# Design review of a nanobody against an acetolactate synthase small subunit

A leucine on a target helix, flanked by acidic residues, marked the site where two loops of the starting nanobody met. The target was the acetolactate synthase small subunit from Methanopyri. All structures and binding outcomes described here came from computation, and none from experiment.

Target sequence: MLVKGGCELSKRRVLSVLVKDRPGVMQRVSGLFRRRGFNIDSIAEGPSEREGLARMTLTVKGNEQTIEQVVKQLNKLVDVIKVSELDPERTVERQLALVKIRTKDRARAAELARAAGAEVVDVGRETITVEIVGEPQDVESLLELMKDIGNIVEIARTGIVAMERET

Starting nanobody, numbered sequentially along the chain: EVQLVESGGGLVQPGGSLRLSCTASGMISNIFVMGWYRQAPGNQRELAATILGGTLTKYADSVKGRFTISRDKNTVYLQMNSLKPEDTAVYYCHLLGSSPSSGLELYWGQGTQVTVSS

The two are predicted to dock like this:
């Protein structure tokens, strides 16, 4: 990344947030981010390994000061049990996308999609649907390639889940 | 126009290694994916490994941990270690790319035989 005009470049951080699993927690977190103007690229949430607790995976962009404020503000929420800032060099990240592609030649489109490393999960009358799983950057690259295979009708994608590696 | 030339196949004992290579030539604007399919006698052609760009690799479950795909510009390699008789097949190089004359296309090599025999 290039430093331009002496301004500090935007950083990307992934946070693992353990929260109480009760109604309204997601809205309180989202509201905090909206009020403070924090830049969230991705939110994923689901039950955690501990009963009654959920885990949110947040991908946040900003300078170092902004990221510190995100962590501080999250820790002030009563429903937040723990905020962990994941080490960018030791983090496994994954996202899933489903892509419906309209095409006049479904067999050809399926062949191209498989050759690109995607999985064909449905073949409709004038469409195919493919599944892409991988790191966020790889999912994005494959989504761009799918535009060359046919007309994108619909994309459904998850938020990013992440976990630190033991290495 | 666009041609894929494979090399490196041959006969090897179980537990041995081979390194396949495939070089693309012709009018290619962009190479998105290179990879290898294989076809054993009596079977359908199956994907063995792909590489998107130069870094995103995917492998069939049957070869994970034993095969390594890599790419240098227009050449893709498949390092095959700990070979088993079940790996015996014709290995076909494939390329998903674009050319000035035809847009996005899937290209295939002629195939190279790999035989693992005790």
């Amino acid at each position: 990344m290039l430093v331009k005009g002496g301004c500090e470049l935007s950083k990307r951080r992934v946070l693992s947030v353990l929260v109480k699993d009760r109604p309204g927690v997601m809205q309180r977190v989202s509201g905090l981010f909206r009020r403070r103007g924090f830049n969230i690229d991705s939110i994923a949430e689901g039950p955690s390994e501990r009963e009654g607790l959920a885990r949110m995976t947040l991908t946040v962009k900003g300078n170092e000061q902004t990221i510190e404020q995100v962590v501080k503000q999250l820790n002030k929420l009563v429903d937040v049990i723990k905020v962990s800032e994941l080490d960018p060099e030791r983090t496994v990240e994954r996202q899933l996308a489903l892509v419906k592609i309209r095409t006049k030649d479904r067999a050809r489109a399926a062949e191209l999609a498989r050759a690109a490393g995607a999985e064909v999960v449905d073949v409709g009358r004038e469409t195919i649907t493919v599944e892409i799983v991988g790191e966020p950057q790889d999912v994005e690259s494959l989504l761009e390639l799918m535009k060359d295979i046919g007309n994108i009708v619909e994309i459904a994608r998850t938020g990013i889940v992440a976990m630190e590696r033991e290495t | 126009e666009v041609q894929l030339v494979e090399s490196g196949g041959g006969l090897v004992q179980p537990g041995g290694s081979l390194r396949l290579s495939c070089t693309a030539s012709g009018m290619i604007s962009n190479i998105f994916v290179m990879g290898w399919y294989r076809q054993a006698p009596g079977n359908q052609r199956e994907l063995a490994a792909t590489i998107l760009g130069g870094t995103l690799t995917k492998y069939a479950d049957s070869v994970k941990g034993r095969f390594t795909i890599s790419r240098d510009k227009n050449t893709v390699y498949l390092q095959m270690n700990s070979l088993k008789p079940e790996d015996t097949a014709v290995y076909y190089c494939h390329l998903l790319g674009s050319s000035p004359s035809s847009g996005l296309e899937l290209y295939w090599g002629q195939g190279t035989q790999v035989t693992v025999s005790s």

That leucine was the target's Leu145, contacted by the binder's Phe32 in CDR1 and Leu104 in CDR3. Its helix also carried Asp138, Leu142, Glu144 and Asp148, while a second helical stretch presented Arg108, Leu112, Ala115 and Ala116.

1. F32Y in CDR1, with S98K and E105Q in CDR3, improved predicted binding. Ser98 had made no lasting contact, whereas Lys98 formed a salt bridge with the target's Asp148. Tyr32 stayed against the target's Leu145, and Gln105 replaced a salt bridge to Arg108 with a hydrogen bond. A more positive binder plausibly suited the acidic helix, although no mutation was tested alone. All three were carried forward.

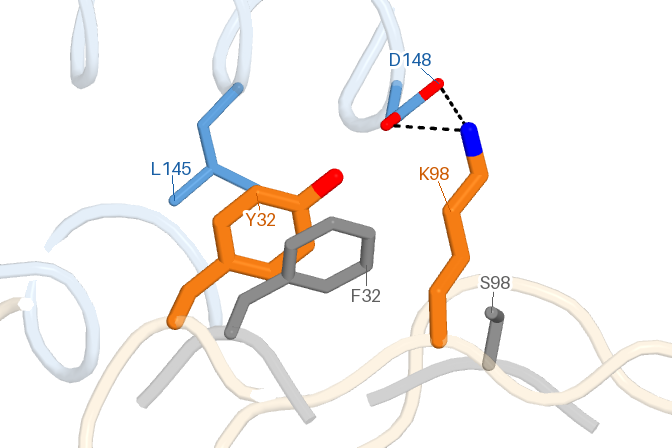
F32Y and S98K near the target's Leu145 and Asp148, with old side chains in gray, new ones in orange and target residues in blue. Here and below, any dashes link polar atoms that lie close in one sampled model; the description keeps to bonds found in a majority of the models.

2. With L96V in CDR3, predicted affinity increased. Leucine had touched the target's Ala115 and Ala116; valine touched Ala115 and Leu145. The binder's His94 gained a hydrogen bond to the Ala115 backbone, and its Tyr32 and Leu52 reached Glu144 and Ser141 respectively, although its Leu106 left Leu112. The shorter side chain may have let the surfaces settle closer. Val96 was kept.

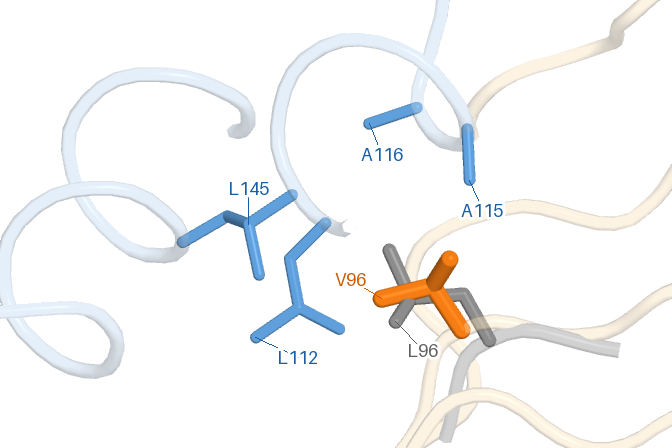
L96V with the target's Leu112, Ala115, Ala116 and Leu145.

3. The variant carrying N30R in CDR1 and L52A in CDR2 was superior by the score. Unlike Asn30, which had no regular partner, Arg30 formed a hydrogen bond with the target's Ser141 and a salt bridge with Glu144. Ala52 retained the target's Leu142 but gave up Asp138 and Ser141. Either the new charge pair or the reduced bulk could have helped, and both mutations entered the best design so far.

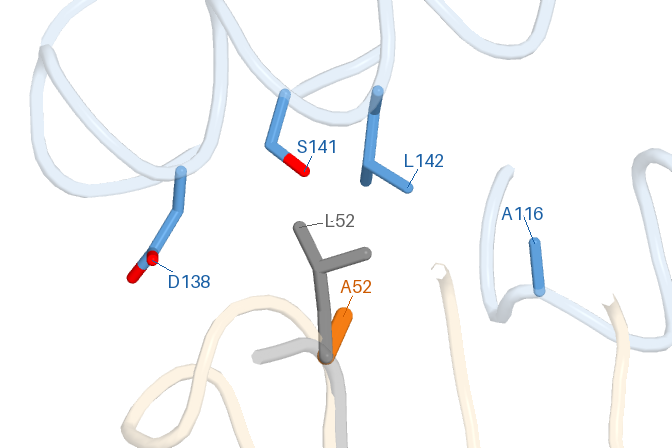
L52A with the target's Ala116, Asp138, Ser141 and Leu142.

4. G53I in CDR2 and L104Y in CDR3 sharply reduced predicted binding, and the complex could not be modelled reliably. Gly53 had only grazed the target's Asp138, while Leu104 had nestled among Leu112, Leu145, Asp148 and Ile149. A larger, more polar tyrosine may have fitted that mostly hydrophobic patch poorly, or isoleucine may have crowded CDR2. Neither was kept.

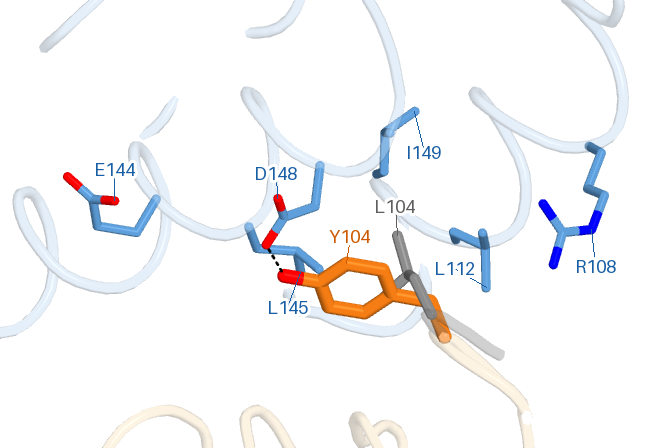
L104Y with the target's Leu112, Leu145, Asp148 and Ile149.

5. L56R in CDR2 caused a large decrease in predicted affinity. Leucine had rested against the target's Asp138; arginine instead hydrogen-bonded to the backbone of Gly117 and Val133. The binder's Lys58 and His94 lost their bonds to the backbone of Gly117 and Ala115, and its framework Tyr37 came away from Ala115. Arginine's new bonds thus appeared to come at the expense of an established network. Leu56 stayed.

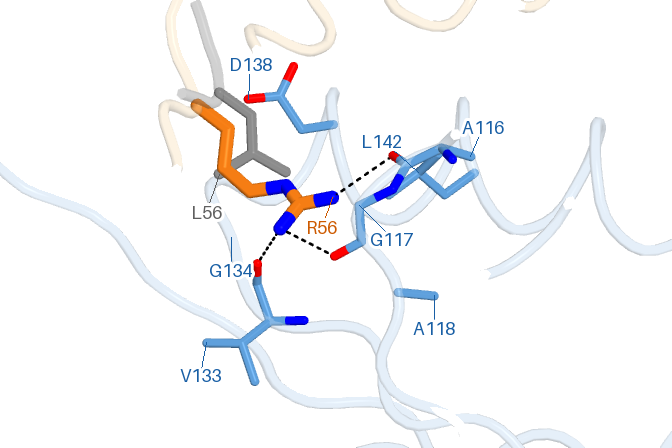
L56R with the target's Gly117, Val133 and Asp138.

6. Three CDR3 mutations, V96S, Q105K and L106F, gave a variant far inferior by the score. It had no dependable modelled position, so only the old contacts offered clues. Serine removed a nonpolar group from the target's Ala115 and Leu145, phenylalanine added bulk beside Glu111 and Ala115, and lysine added charge where glutamine had brushed Leu112. Any of these could have been responsible, and all were discarded.

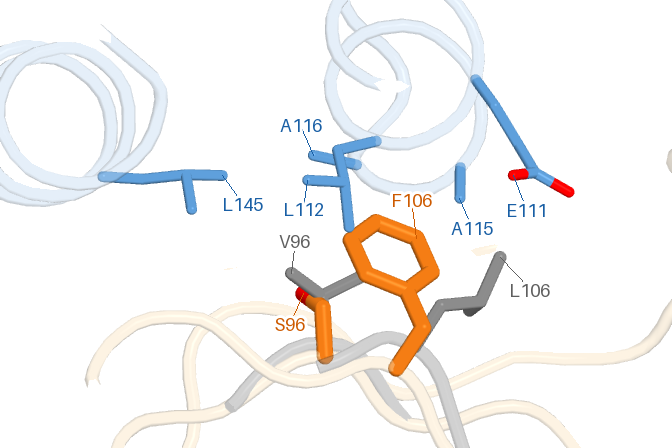
L106F and V96S, overlaid on the earlier design's pose, with the target's Glu111, Ala115 and Leu145.

7. When L56F in CDR2 was paired with L104I in CDR3, predicted binding was reduced. Phe56 kept the target's Asp138 and added Val133 and Gly134. Ile104 preserved its backbone hydrogen bond to the target's Arg108 but lost Leu112 and Ile149. Thinner hydrophobic packing and an awkward aromatic ring were both possible causes. The best design so far stood.

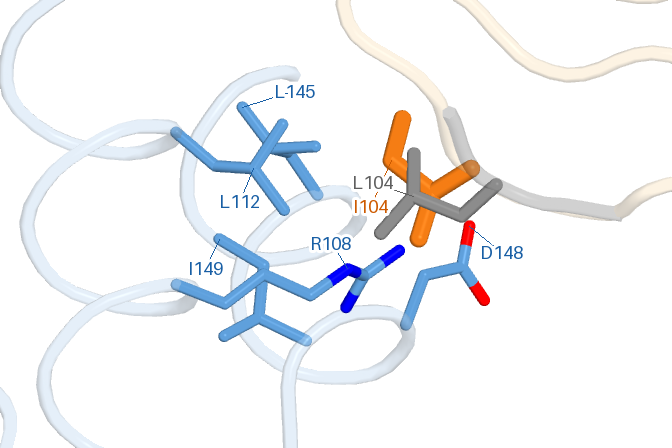
L104I with the target's Arg108, Leu112, Leu145, Asp148 and Ile149.

8. Y32M in CDR1 and K98H in CDR3 decreased predicted affinity greatly. Met32 still touched the target's Leu145 but lacked tyrosine's contact with Glu144 and hydrogen bond to Asp148. His98, shorter than lysine and usually neutral, lost the Asp148 salt bridge. The binder's Arg30 also let go of Ser141 and Glu144. This broad loss of polar contacts along one helix probably explained the result, and the pair was dropped.

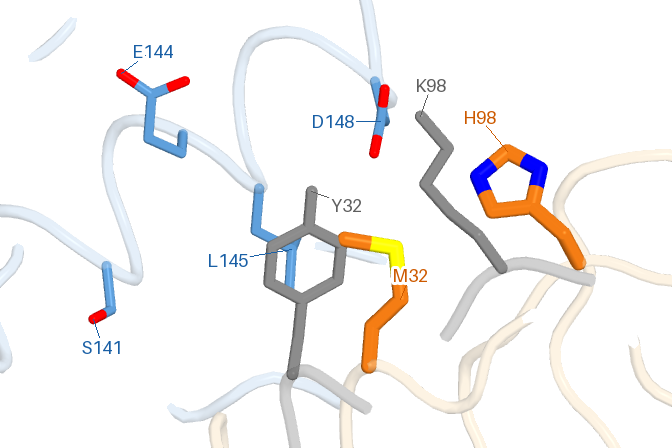
Y32M and K98H with the target's Ser141, Glu144, Leu145 and Asp148.

9. L106Q in CDR3 left predicted binding essentially unchanged. The side chain moved from the target's Glu111 and Ala115 to Leu112. The binder's Ala52 gained contact with Ala116 and its Thr55 backbone bonded to Asp138, while its Tyr37, Lys58 and His94 lost interactions around Ala115 and Gly117. Gains and losses may have cancelled. Leu106 was retained.

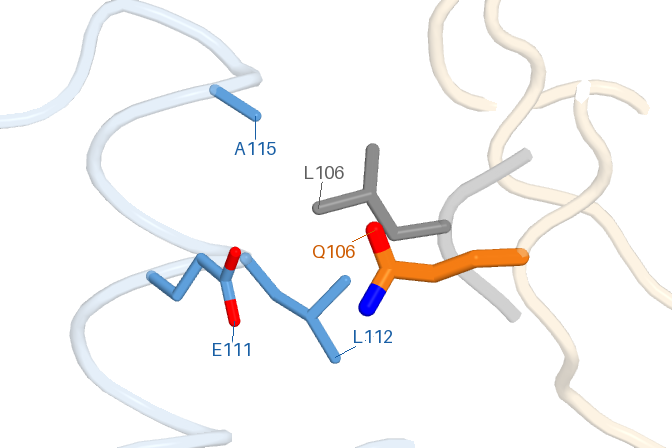
L106Q with the target's Glu111, Leu112 and Ala115.

10. After V33A in CDR1, predicted affinity increased. Both valine and alanine touched the target's Ala116, but the binder's Thr50 now lay against Ala115 and hydrogen-bonded to its backbone. Alanines leave a helix backbone relatively exposed, so trimming the opposing side chain may have brought that backbone within a neighbor's reach. This variant became the best design so far.

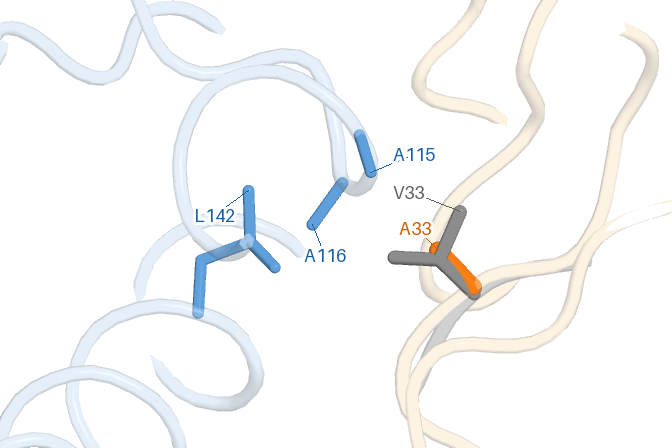
V33A with the target's Ala115, Ala116 and Leu142.

11. Combining Y32T in CDR1 with L56F in CDR2 reduced predicted binding severely. Thr32 kept only the target's Leu145, and the binder's Arg30 again lost Ser141 and Glu144, suggesting that tyrosine had helped position it. Phe56 spread onto the target's Gly117 and Leu142 but lost its backbone hydrogen bond to Asp138, and the binder's Ala52 left Leu142. Both loops were disturbed, so the blame could not be divided. Neither mutation was adopted.

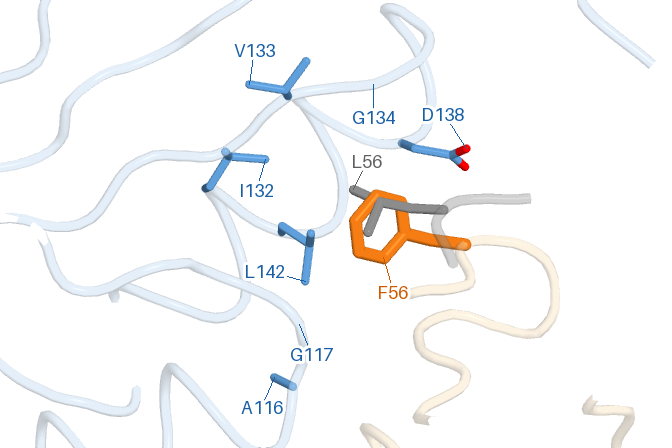
L56F with the target's Gly117, Asp138 and Leu142.

12. The variant with S29T in CDR1 and A52I and G54P in CDR2 was inferior by the score. Position 29 made no consistent contact in either form. Ile52 added the target's Ala116 to its Leu142 contact, while the binder's Thr50 stopped packing against Ala115. Pro54 lost glycine's backbone hydrogen bond to the target's Asp138, consistent with proline's lack of an amide hydrogen. That loss or renewed bulk at position 52 may have mattered, and the variant was set aside.

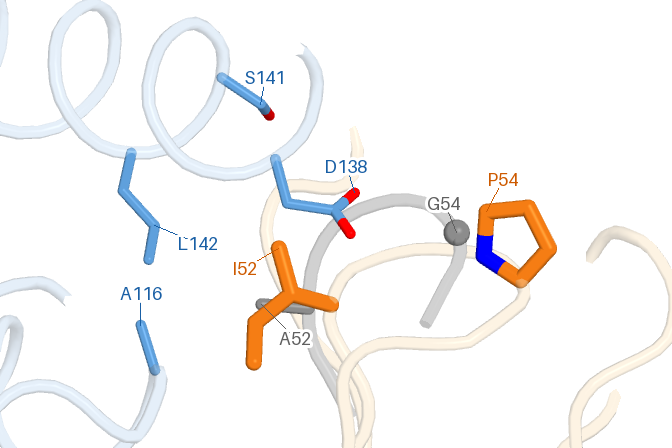
A52I and G54P with the target's Ala116, Asp138, Ser141 and Leu142.

13. L104I alone in CDR3 made little difference to predicted affinity. Isoleucine lost the target's Ile149 but held Leu112, Leu145, Asp148 and the backbone bond to Arg108. This pointed toward L56F as the liability in variant 7, though only tentatively, because that variant had lacked Ala33 and had also lost the Leu112 contact. Leu104 remained.

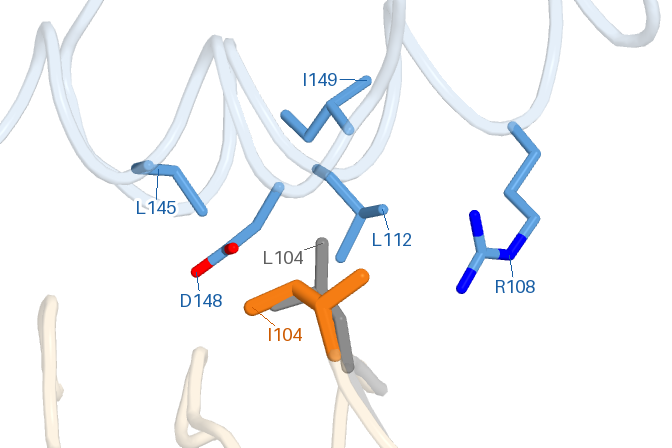
L104I among the target's Arg108, Leu112, Leu145, Asp148 and Ile149.

14. With G54D and L56M in CDR2, predicted binding stayed about level. Asp54 lost the backbone hydrogen bond to the target's Asp138, whereas Met56 kept its own and added contacts with Ile132 and Leu142. Packing by the flexible methionine may have offset the lost bond. The pair was not carried forward.

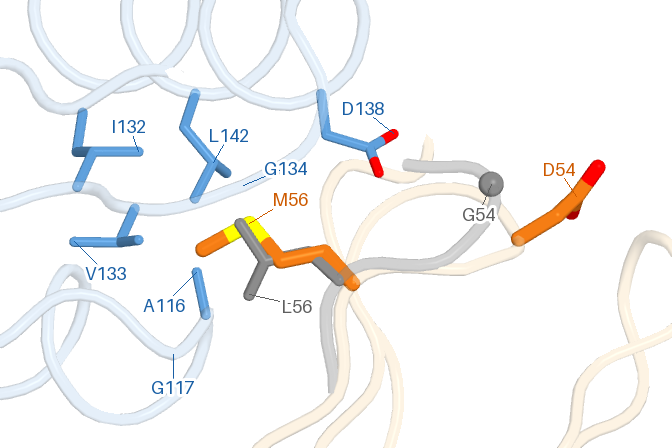
L56M and G54D with the target's Ile132, Asp138 and Leu142.

15. G53N in CDR2 was roughly equal by the score to the best design so far. Glycine had skimmed the target's Asp138, and asparagine leaned on Ser141 without adding a hydrogen bond. The position apparently had room for a modest polar side chain but gained little from it. Gly53 was left in place.

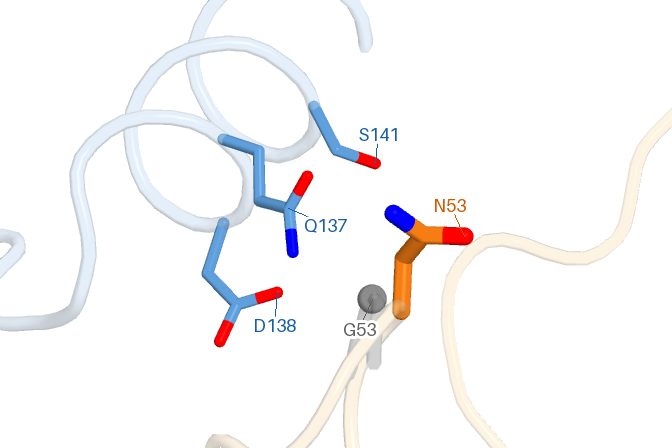
G53N with the target's Gln137, Asp138 and Ser141.

The best design overall was variant 10, which carried N30R, F32Y, V33A, L52A, L96V, S98K and E105Q. Its predicted binding was greatly improved over the start, and its interface was modelled with confidence.

Final sequence: EVQLVESGGGLVQPGGSLRLSCTASGMISRIYAMGWYRQAPGNQRELAATIAGGTLTKYADSVKGRFTISRDKNTVYLQMNSLKPEDTAVYYCHLVGKSPSSGLQLYWGQGTQVTVSS

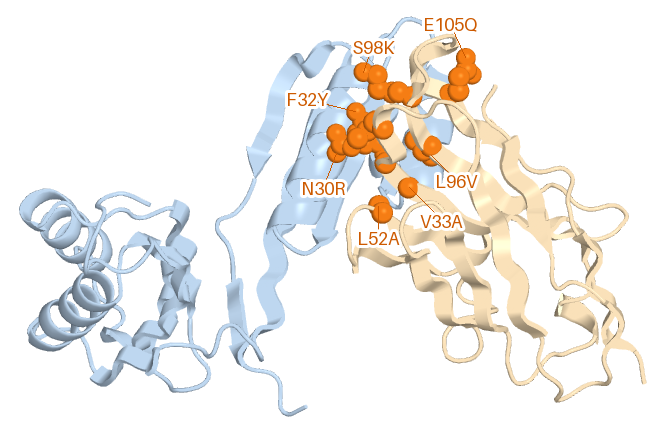
The whole final complex, with the target in pale blue, the binder in pale orange and side chains that differ from the start as orange spheres.

Along the target's acidic helix, the predictions favored long positive side chains and a hydrogen-bonding aromatic: binder Arg30 facing Glu144, Lys98 facing Asp148, and Tyr32 covering Leu145 while bonding to Asp148. Opposite the target's Ala115, Ala116 and Leu142, they favored small nonpolar residues at binder positions 33 and 96, and less certainly 52. Binder Thr50, His94 and Lys58 bonded to the target backbone nearby. Position 104 accepted leucine or isoleucine against the target's Leu112 and Leu145, and the backbone of binder residues 54 to 56 held Asp138.

The clearest mutation to avoid was arginine at binder position 56. On the weaker evidence of combined mutations, the predictions also disfavored phenylalanine there, replacing Tyr32 or Lys98, proline at 54, serine at 96 and tyrosine at 104. Extra contacts at a mutated position were a poor guide by themselves, and the single mutations that raised predicted affinity both shortened a side chain while its neighbors gained contact with the target.